User: A loop aspartate of the BrnT family toxin from Sphingomonadales sits where the heavy and light chains of an antibody Fv meet. How should I read mutations around this site?

The target toxin: MEFEWNDTKCESNIAKHGIDFVRAITIWRGDVIDPAASRQMPTETRLAALGTIGDDDLVICVVYALRQGFRRIISARRARRNERRYYQDQFGHGQ

The starting Fv: VH: QVQLVQSGAEVKKPGASVKVSCKASGYTFTSHAIHWVRQAPGQGLEWMGRINPKNVFTKYAPRLQDRVTMTRDTSTSTVYMELSSLRSEDTAVYYCARPTSDPTSPMGVWGQGTTVTVSS VL: DVVMTQSPLSLPVTLGQPASISCKSSQSEWEKYLKIFLNWFQQRPGQSPRRLIYKGYNRDSGVPDRFSGSGSGTDFTLKISRVEAEDVGVYYCMQNLDQPRTFGQGTRLEIK

Predicted complex (target, then binder):
Amino acid sequence: MEFEWNDTKCESNIAKHGIDFVRAITIWRGDVIDPAASRQMPTETRLAALGTIGDDDLVICVVYALRQGFRRIISARRARRNERRYYQDQFGHGQ
Amino acid sequence: QVQLVQSGAEVKKPGASVKVSCKASGYTFTSHAIHWVRQAPGQGLEWMGRINPKNVFTKYAPRLQDRVTMTRDTSTSTVYMELSSLRSEDTAVYYCARPTSDPTSPMGVWGQGTTVTVSS
Amino acid sequence: DVVMTQSPLSLPVTLGQPASISCKSSQSEWEKYLKIFLNWFQQRPGQSPRRLIYKGYNRDSGVPDRFSGSGSGTDFTLKISRVEAEDVGVYYCMQNLDQPRTFGQGTRLEIK
Repeated sequence: MEFEWNDTKCESNIAKHGIDFVRAITIWRGDVIDPAASRQMPTETRLAALGTIGDDDLVICVVYALRQGFRRIISARRARRNERRYYQDQFGHGQ
Repeated sequence: QVQLVQSGAEVKKPGASVKVSCKASGYTFTSHAIHWVRQAPGQGLEWMGRINPKNVFTKYAPRLQDRVTMTRDTSTSTVYMELSSLRSEDTAVYYCARPTSDPTSPMGVWGQGTTVTVSS
Repeated sequence: DVVMTQSPLSLPVTLGQPASISCKSSQSEWEKYLKIFLNWFQQRPGQSPRRLIYKGYNRDSGVPDRFSGSGSGTDFTLKISRVEAEDVGVYYCMQNLDQPRTFGQGTRLEIK
């Protein structure tokens, strides 16, 4: 799976949330809650995935648009309390 | 300042267990994972695993997962690494380490190391 | 497990001369992204490891500017522009993209 993003959006996301998109895409290297993994979705559909990044196992939410053959990353932020709890209930890890 | 201070050297016989402590200070204990890395004499570094002190979730290196256990005590801001069924090849310096503030930064703060010697 | 392969394993250098240490990752699936998950550590004799370079290029606090990281794809390099006596020690690359985290074998830098 390939990824893309707008560099200006990535810089904005770092300023707002402290998360570089290159780091954010690593949620797909681990346990991820991703709507597109379990059902067919139209292209251009905005989706939110939950996963963890880094050596602290930080739970984040990544918003992306599904494209043919790749994901366009729109934003990445720390998970809210309810999102983190949902992730932890599913996988038993993340902080 | 942020510090990780480990327990003292241990000498053990094969088949025994060892429990090494790592006391954290200078930050909110539950905000960062603690990793364990060991180094046999004259050898390189081997990642053993990590613990998230907030929820006690652990991840262990596959080579060690049957013998290693990590725990924590929030009241003393201390994590523990226990290695069971010790062998002579477990002779090593054992380090604890934590990431820095950047959530994807690697182990930037290291303990002083604990020498564990396994001899018959 | 992702294998990190360093070369050379032993690096004798004349004081004041440059040094270069190679690190190659066996991770090929995500090679265009590996750079920010590549980190370098220094271990001086008798000491704990010290982070030098993180996220490919970023020098840690207090690390002299004679140290620099470079590379792309699966191939990475730590450079020391002018080796000083205090640089003696073992240098490790490490990847933190995949579990388990894995280190290279180490490169022992010595003054000739």

Advisor: Every structure and binding outcome here is a computed prediction, with nothing measured in an assay. Numbering runs sequentially along each chain. Binder residues are marked heavy or light, and the rest belong to the target. Each design is compared with the current lead, initially the starting Fv.

User: Take isoleucine in place of heavy Thr30, which grazes Gln95, and serine in place of both heavy Asp102 and light Arg101, which form salt bridges with Arg23 and Asp55 respectively. Is it true that binding would be unaffected?

Advisor: Yes, predicted binding is essentially unaffected, and the lead stays. The isoleucine still grazes Gln95, while neither serine holds a contact. Both salt bridges seem dispensable, perhaps because pairing charges barely repays removing their water.

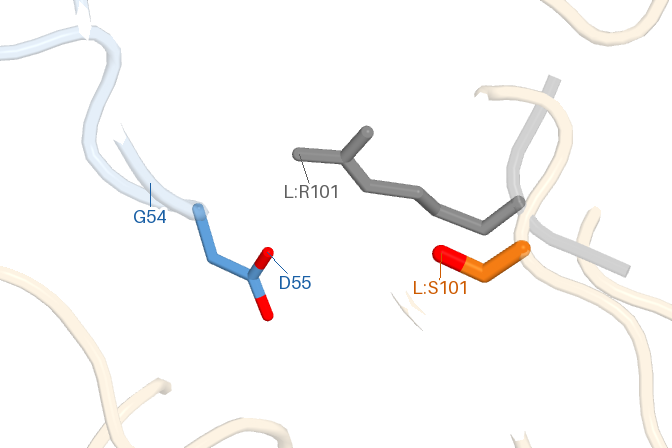
Serine (orange) in place of light Arg101 (gray), with target Gly54 and Asp55 (blue). Throughout, dashed lines are the polar contacts of just the one model drawn; the text goes by what most predictions agree on, which may be fewer bonds.

User: What happens with tryptophan in place of light Phe37, which rests against Val22 and Thr26, and glutamate in place of light Asp98, which pairs with Arg29?

Advisor: Predicted binding drops sharply, and no reliable pose emerges. Both mutations keep the chemical class but add size, so the fit against this helix may be tight.

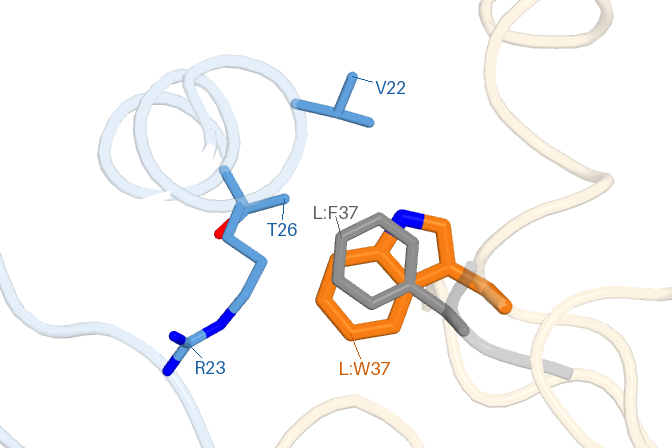
Tryptophan in place of light Phe37, with target Val22, Arg23 and Thr26.

User: Consider lysine in place of heavy Pro106, which grazes Asp55, valine in place of light Lys55, which lies against Arg23, and tyrosine in place of light Arg101, which bonds to Gly54 and Asp55. Does this weaken or strengthen association?

Advisor: It is predicted to weaken it. The binder's placement is uncertain, so contacts cannot explain which mutation is responsible.

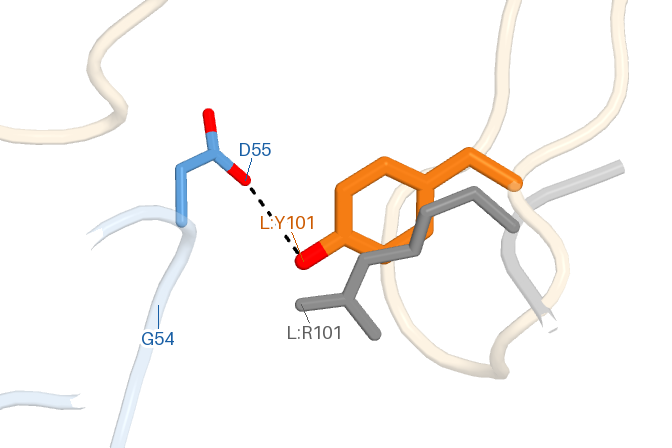
Tyrosine in place of light Arg101, with target Gly54 and Asp55.

User: Heavy His32 hydrogen-bonds to Asp56, and light Tyr33 bonds to the Phe3 backbone while touching Phe3, Val22 and Ile25. Would glycine in place of the histidine and phenylalanine in place of the tyrosine leave binding unaffected?

Advisor: Yes, essentially, in the prediction, so neither is kept. The glycine only brushes Asp56, while the phenylalanine lies against Phe3, Trp5 and Ile25. The ring may matter more than its hydroxyl, though new heavy-chain contacts with Asp55 could mask a loss.

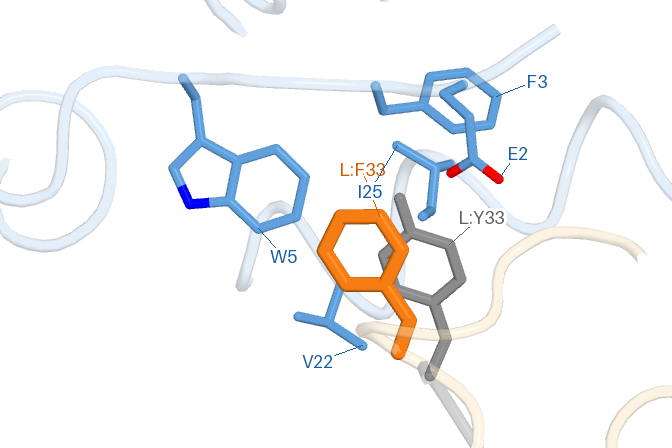
Phenylalanine in place of light Tyr33, with target Phe3, Trp5, Val22 and Ile25.

User: What happens with lysine in place of both light Leu97, which touches Thr26, and light Arg101, the partner of Asp55?

Advisor: Computed binding falls steeply, with no dependable pose. Since an earlier design tolerates losing that arginine, the likelier problem is putting a charge where leucine meets the helix.

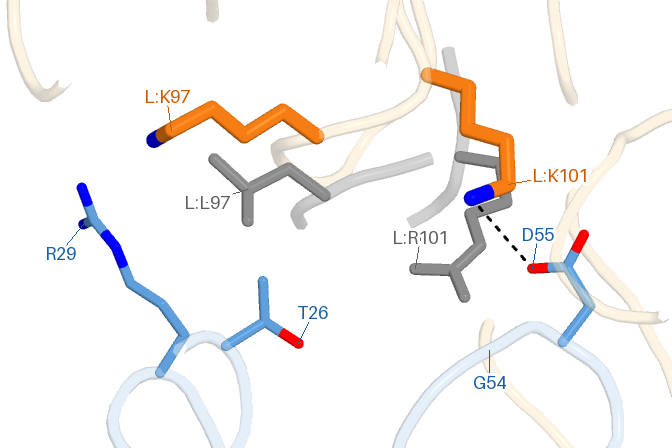
Lysines in place of light Arg101 and Leu97, with target Thr26, Arg29, Gly54 and Asp55.

User: Take threonine in place of heavy Ser31, whose backbone bonds to Gln95, and leucine in place of light Trp30, which covers Phe3, Ile25, Thr26 and Arg29. Is association weaker or stronger?

Advisor: Weaker, as modelled, and the pose is unsettled. Threonine can offer the same backbone bond, so suspicion falls on losing tryptophan's broad surface.

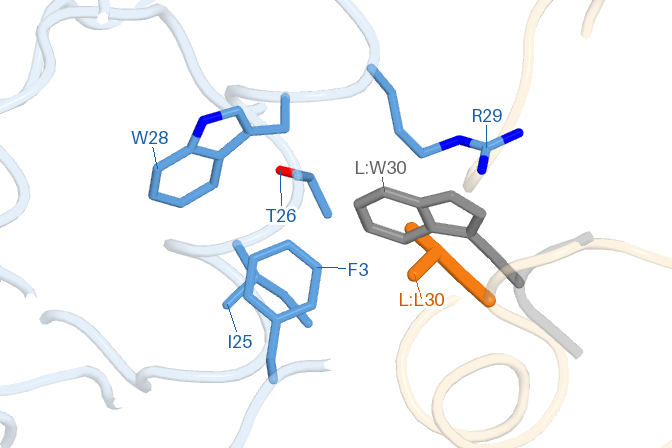
Leucine in place of light Trp30, with target Phe3, Ile25, Thr26 and Arg29.

User: Is binding unaffected by tyrosine in place of heavy His32, which bonds to Asp56, and asparagine in place of heavy Phe57, which lies on Gly92 and His93?

Advisor: No, it is expected to drop. The tyrosine scarcely reaches Asp56, and the asparagine keeps only His93. Heavy Asn52 gains a bond to Gln95, but contacts with Asp55 and Asp57 are lost, suggesting a looser hold on the acidic loop.

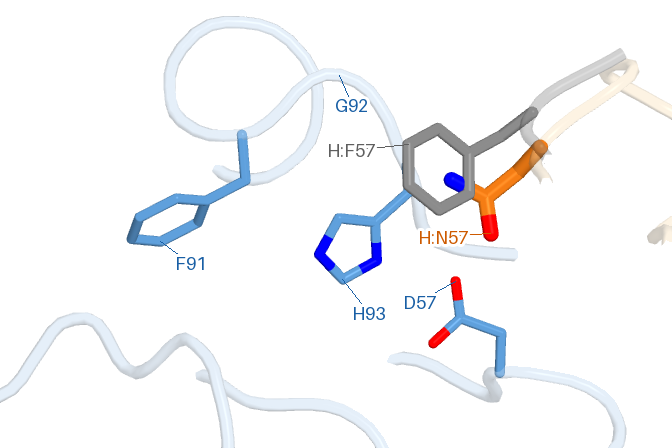
Asparagine in place of heavy Phe57, with target Asp57, Gly92 and His93.

User: What happens with leucine in place of heavy Phe57, on Gly92 and His93, and aspartate in place of light Tyr33, on Phe3, Val22 and Ile25?

Advisor: Predicted binding goes down, without a trustworthy pose. Both rings are gone, and a carboxylate probably suits the hydrophobic patch around Phe3 poorly.

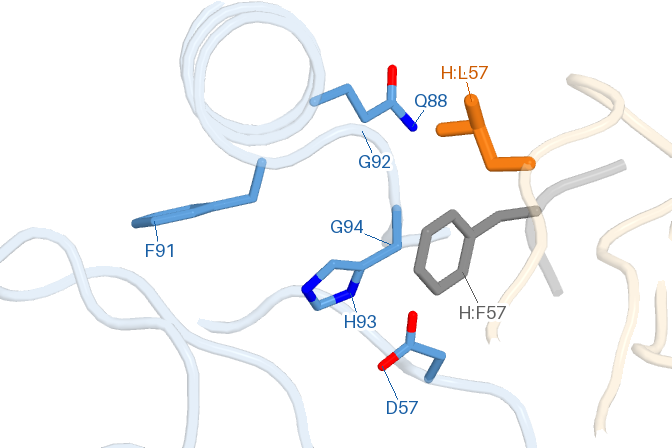
Leucine in place of heavy Phe57, with target Asp57, Gly92 and His93.

User: Consider tyrosine in place of heavy Arg50, which pairs with Asp57, valine in place of heavy Phe57, on Gly92 and His93, and arginine in place of light Trp30, which spans Phe3 and Arg29. Does association weaken or strengthen?

Advisor: It weakens greatly in the prediction, leaving the contacts uncertain. Plausible causes include the missing salt bridge, reduced aromatic packing and a positive charge beside Arg29.

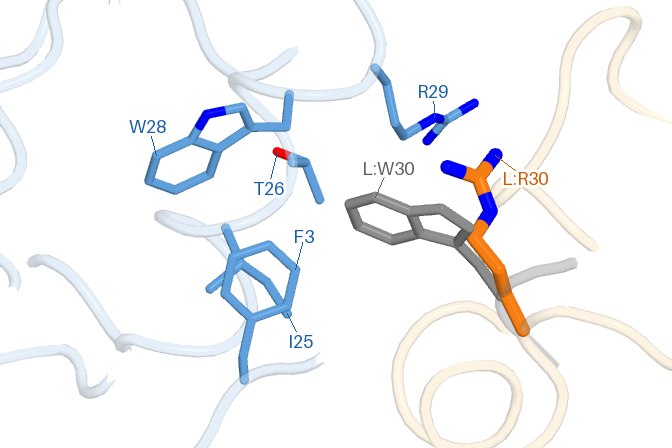
Arginine in place of light Trp30, with target Phe3, Ile25, Trp28 and Arg29.

User: Take methionine in place of heavy Pro103, on Leu58, threonine in place of heavy Ser105, grazing Asp55, and serine in place of light Phe37, on Val22 and Thr26. Would binding be unaffected?

Advisor: No, a large drop is predicted, with no clear placement. Serine probably leaves Val22 poorly covered, and removing proline may loosen the heavy CDR3 loop.

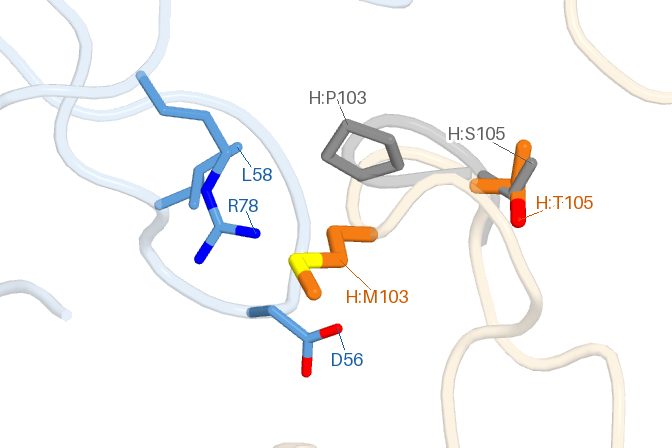
Methionine in place of heavy Pro103 and threonine in place of heavy Ser105, with target Asp56, Leu58 and Arg78.

User: What happens with arginine in place of heavy His35, asparagine in place of light Tyr33 and valine in place of light Asp98? The originals contact Asp55, the Phe3 patch and Arg29 respectively.

Advisor: Modelled binding falls a long way, and the pose is unreliable. Separate parts of the interface change together, so crowding, lost packing and lost charge pairing could all contribute.

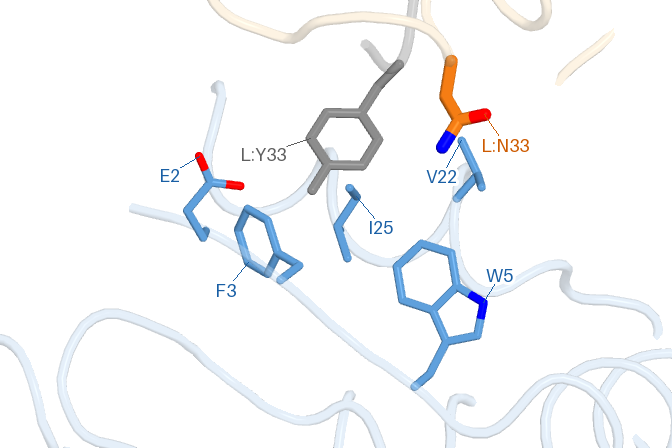
Asparagine in place of light Tyr33, overlaid on the earlier design's pose, with target Phe3, Val22 and Ile25.

User: Consider leucine in place of heavy Phe57, on Gly92 and His93, glutamine in place of light Asn96, grazing Asp55, and alanine in place of light Leu97, on Thr26. Is association weakened or strengthened?

Advisor: Greatly weakened, by prediction. There is no firm pose to inspect, but shrinking two hydrophobic side chains may leave gaps.

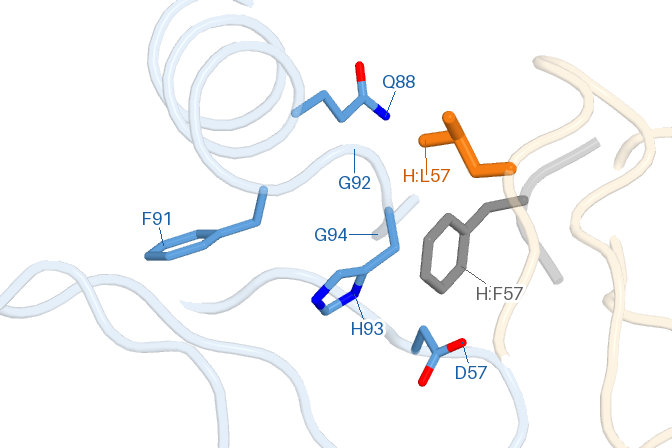
Leucine in place of heavy Phe57, with target Asp57, Phe91, Gly92 and His93.

User: Heavy Asp102 pairs with Arg23, and light Asp98 with Arg29. Is it true that leucine in place of each leaves binding unaffected?

Advisor: No, computed binding drops sharply, and the arrangement is uncertain. An earlier design tolerates serine at heavy 102, so light Asp98 looks like the more important acid.

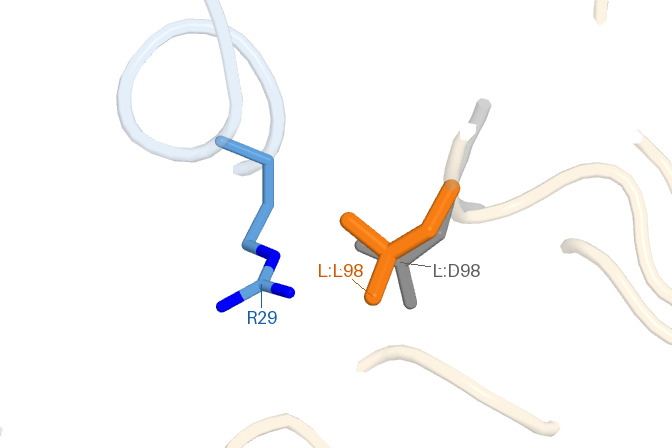
Leucine in place of light Asp98, overlaid on the earlier design's pose, with target Arg29.

User: What happens with serine in place of light Tyr57, which has no lasting target contact, and tyrosine in place of light Arg101, which bonds to Gly54 and Asp55?

Advisor: Predicted binding goes up, and this becomes the current lead. The new tyrosine lies against Asp55 and hydrogen-bonds to it, which may suit that spot better than a flexible charge. The serine makes no steady contact, though an indirect effect is possible. The earlier loss with this tyrosine probably reflects its companion mutations.

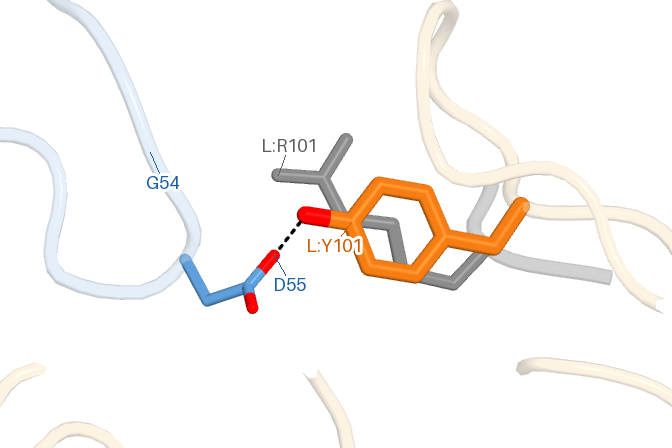
Tyrosine in place of light Arg101, with target Gly54 and Asp55.

User: Take threonine in place of heavy Asn55, bonded to the Gly94 backbone, aspartate in place of light Glu29, paired with Arg29, and alanine in place of light Ile36, on Val22. Does association weaken or strengthen?

Advisor: It is predicted to strengthen greatly, and all three join the current lead. The threonine skims Asp57, Gly94 and Gln95, while the aspartate keeps Arg29 and the alanine keeps Val22. Heavy His35 shifts its bond from the backbone of Asp55 to its side chain, heavy Ala33 meets Asp55, and heavy Asn52 bonds to the Asp56 backbone. The acidic loop may sit better, but no single mutation can take the credit.

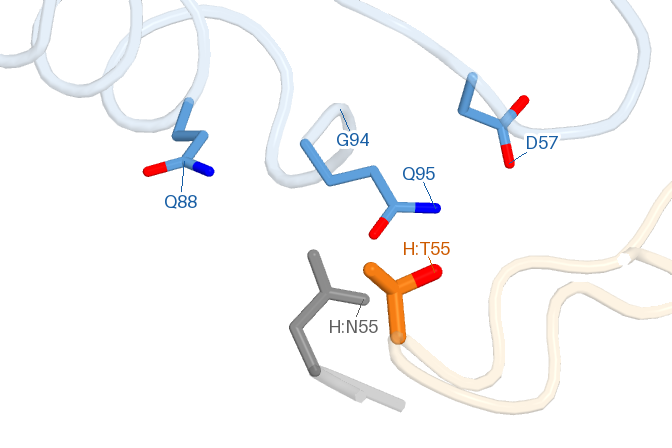
Threonine in place of heavy Asn55, with target Asp57, Gly94 and Gln95.

User: Consider methionine in place of heavy Phe57, now on Asp57 and His93, aspartate in place of heavy Thr104, on Arg23, and leucine in place of light Trp30, on Phe3, Ile25, Thr26 and Arg29. Would binding be unaffected?

Advisor: No, it is expected to drop, so the lead stays. The aspartate forms a salt bridge with Arg23, but methionine loses Asp57, and leucine loses Ile25 and Thr26. The lost packing apparently outweighs the new charge pair.

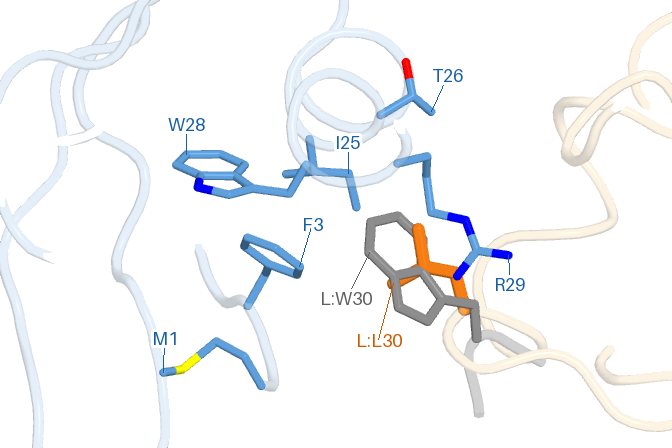
Leucine in place of light Trp30, with target Phe3, Ile25, Thr26 and Arg29.

User: What happens with asparagine in place of heavy Pro99, which grazes Asp56, and glutamate in place of light Asp29, which pairs with Arg29?

Advisor: Modelled binding goes up, making this the current lead. The asparagine hydrogen-bonds to Asp55, while the glutamate holds no steady contact. Heavy Lys54 gains a bond to Gln95, and heavy His32 loses its bond to Asp56. Another donor for Asp55 is a plausible cause, though it is not isolated.

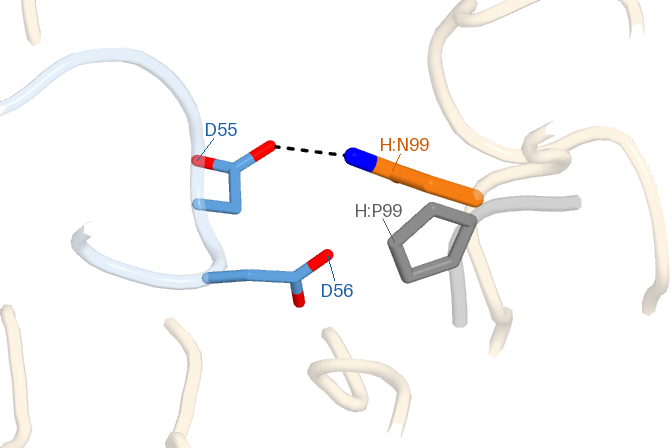
Asparagine in place of heavy Pro99, with target Asp55 and Asp56.

User: Which design is best overall, and what does this target want?

Advisor: That last design is best, with predicted binding far above the start. It carries heavy Thr55 and Asn99 and light Ala36, Ser57 and Tyr101, with light Glu29 restored.

Its sequence: VH: QVQLVQSGAEVKKPGASVKVSCKASGYTFTSHAIHWVRQAPGQGLEWMGRINPKTVFTKYAPRLQDRVTMTRDTSTSTVYMELSSLRSEDTAVYYCARNTSDPTSPMGVWGQGTTVTVSS VL: DVVMTQSPLSLPVTLGQPASISCKSSQSEWEKYLKAFLNWFQQRPGQSPRRLIYKGSNRDSGVPDRFSGSGSGTDFTLKISRVEAEDVGVYYCMQNLDQPYTFGQGTRLEIK

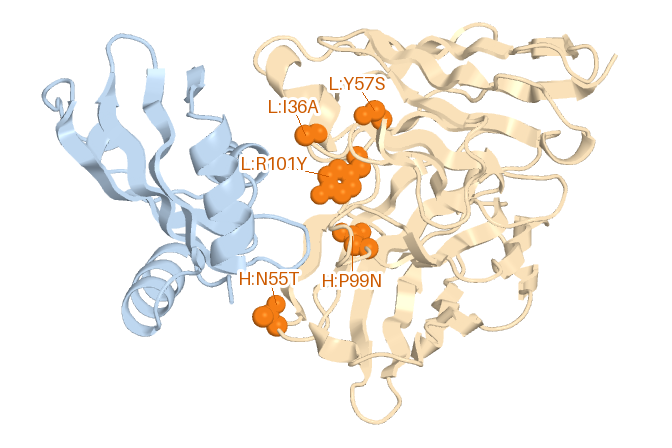
The final complex, with the target pale blue, the binder pale orange and side chains that differ from the start as orange spheres.

The predictions favor surrounding Asp55 with hydrogen-bond donors, namely heavy His35, heavy Asn99 and light Tyr101, while heavy Arg50 supplies positive charge to Asp55 and Asp57. They favor aromatic rings at light 30, 33 and 37 over Phe3 and the helix bearing Val22, Ile25 and Thr26, and phenylalanine at heavy 57 against His93. Light Leu97 and the short acid light Asp98, facing Arg29, also look worth keeping, whereas a salt bridge to Arg23 seems optional.

Designs that strip those rings, resize light Phe37, or replace light Leu97 or Asp98 all have weaker predicted binding. Because the mutations come in groups, each of these preferences remains an inference.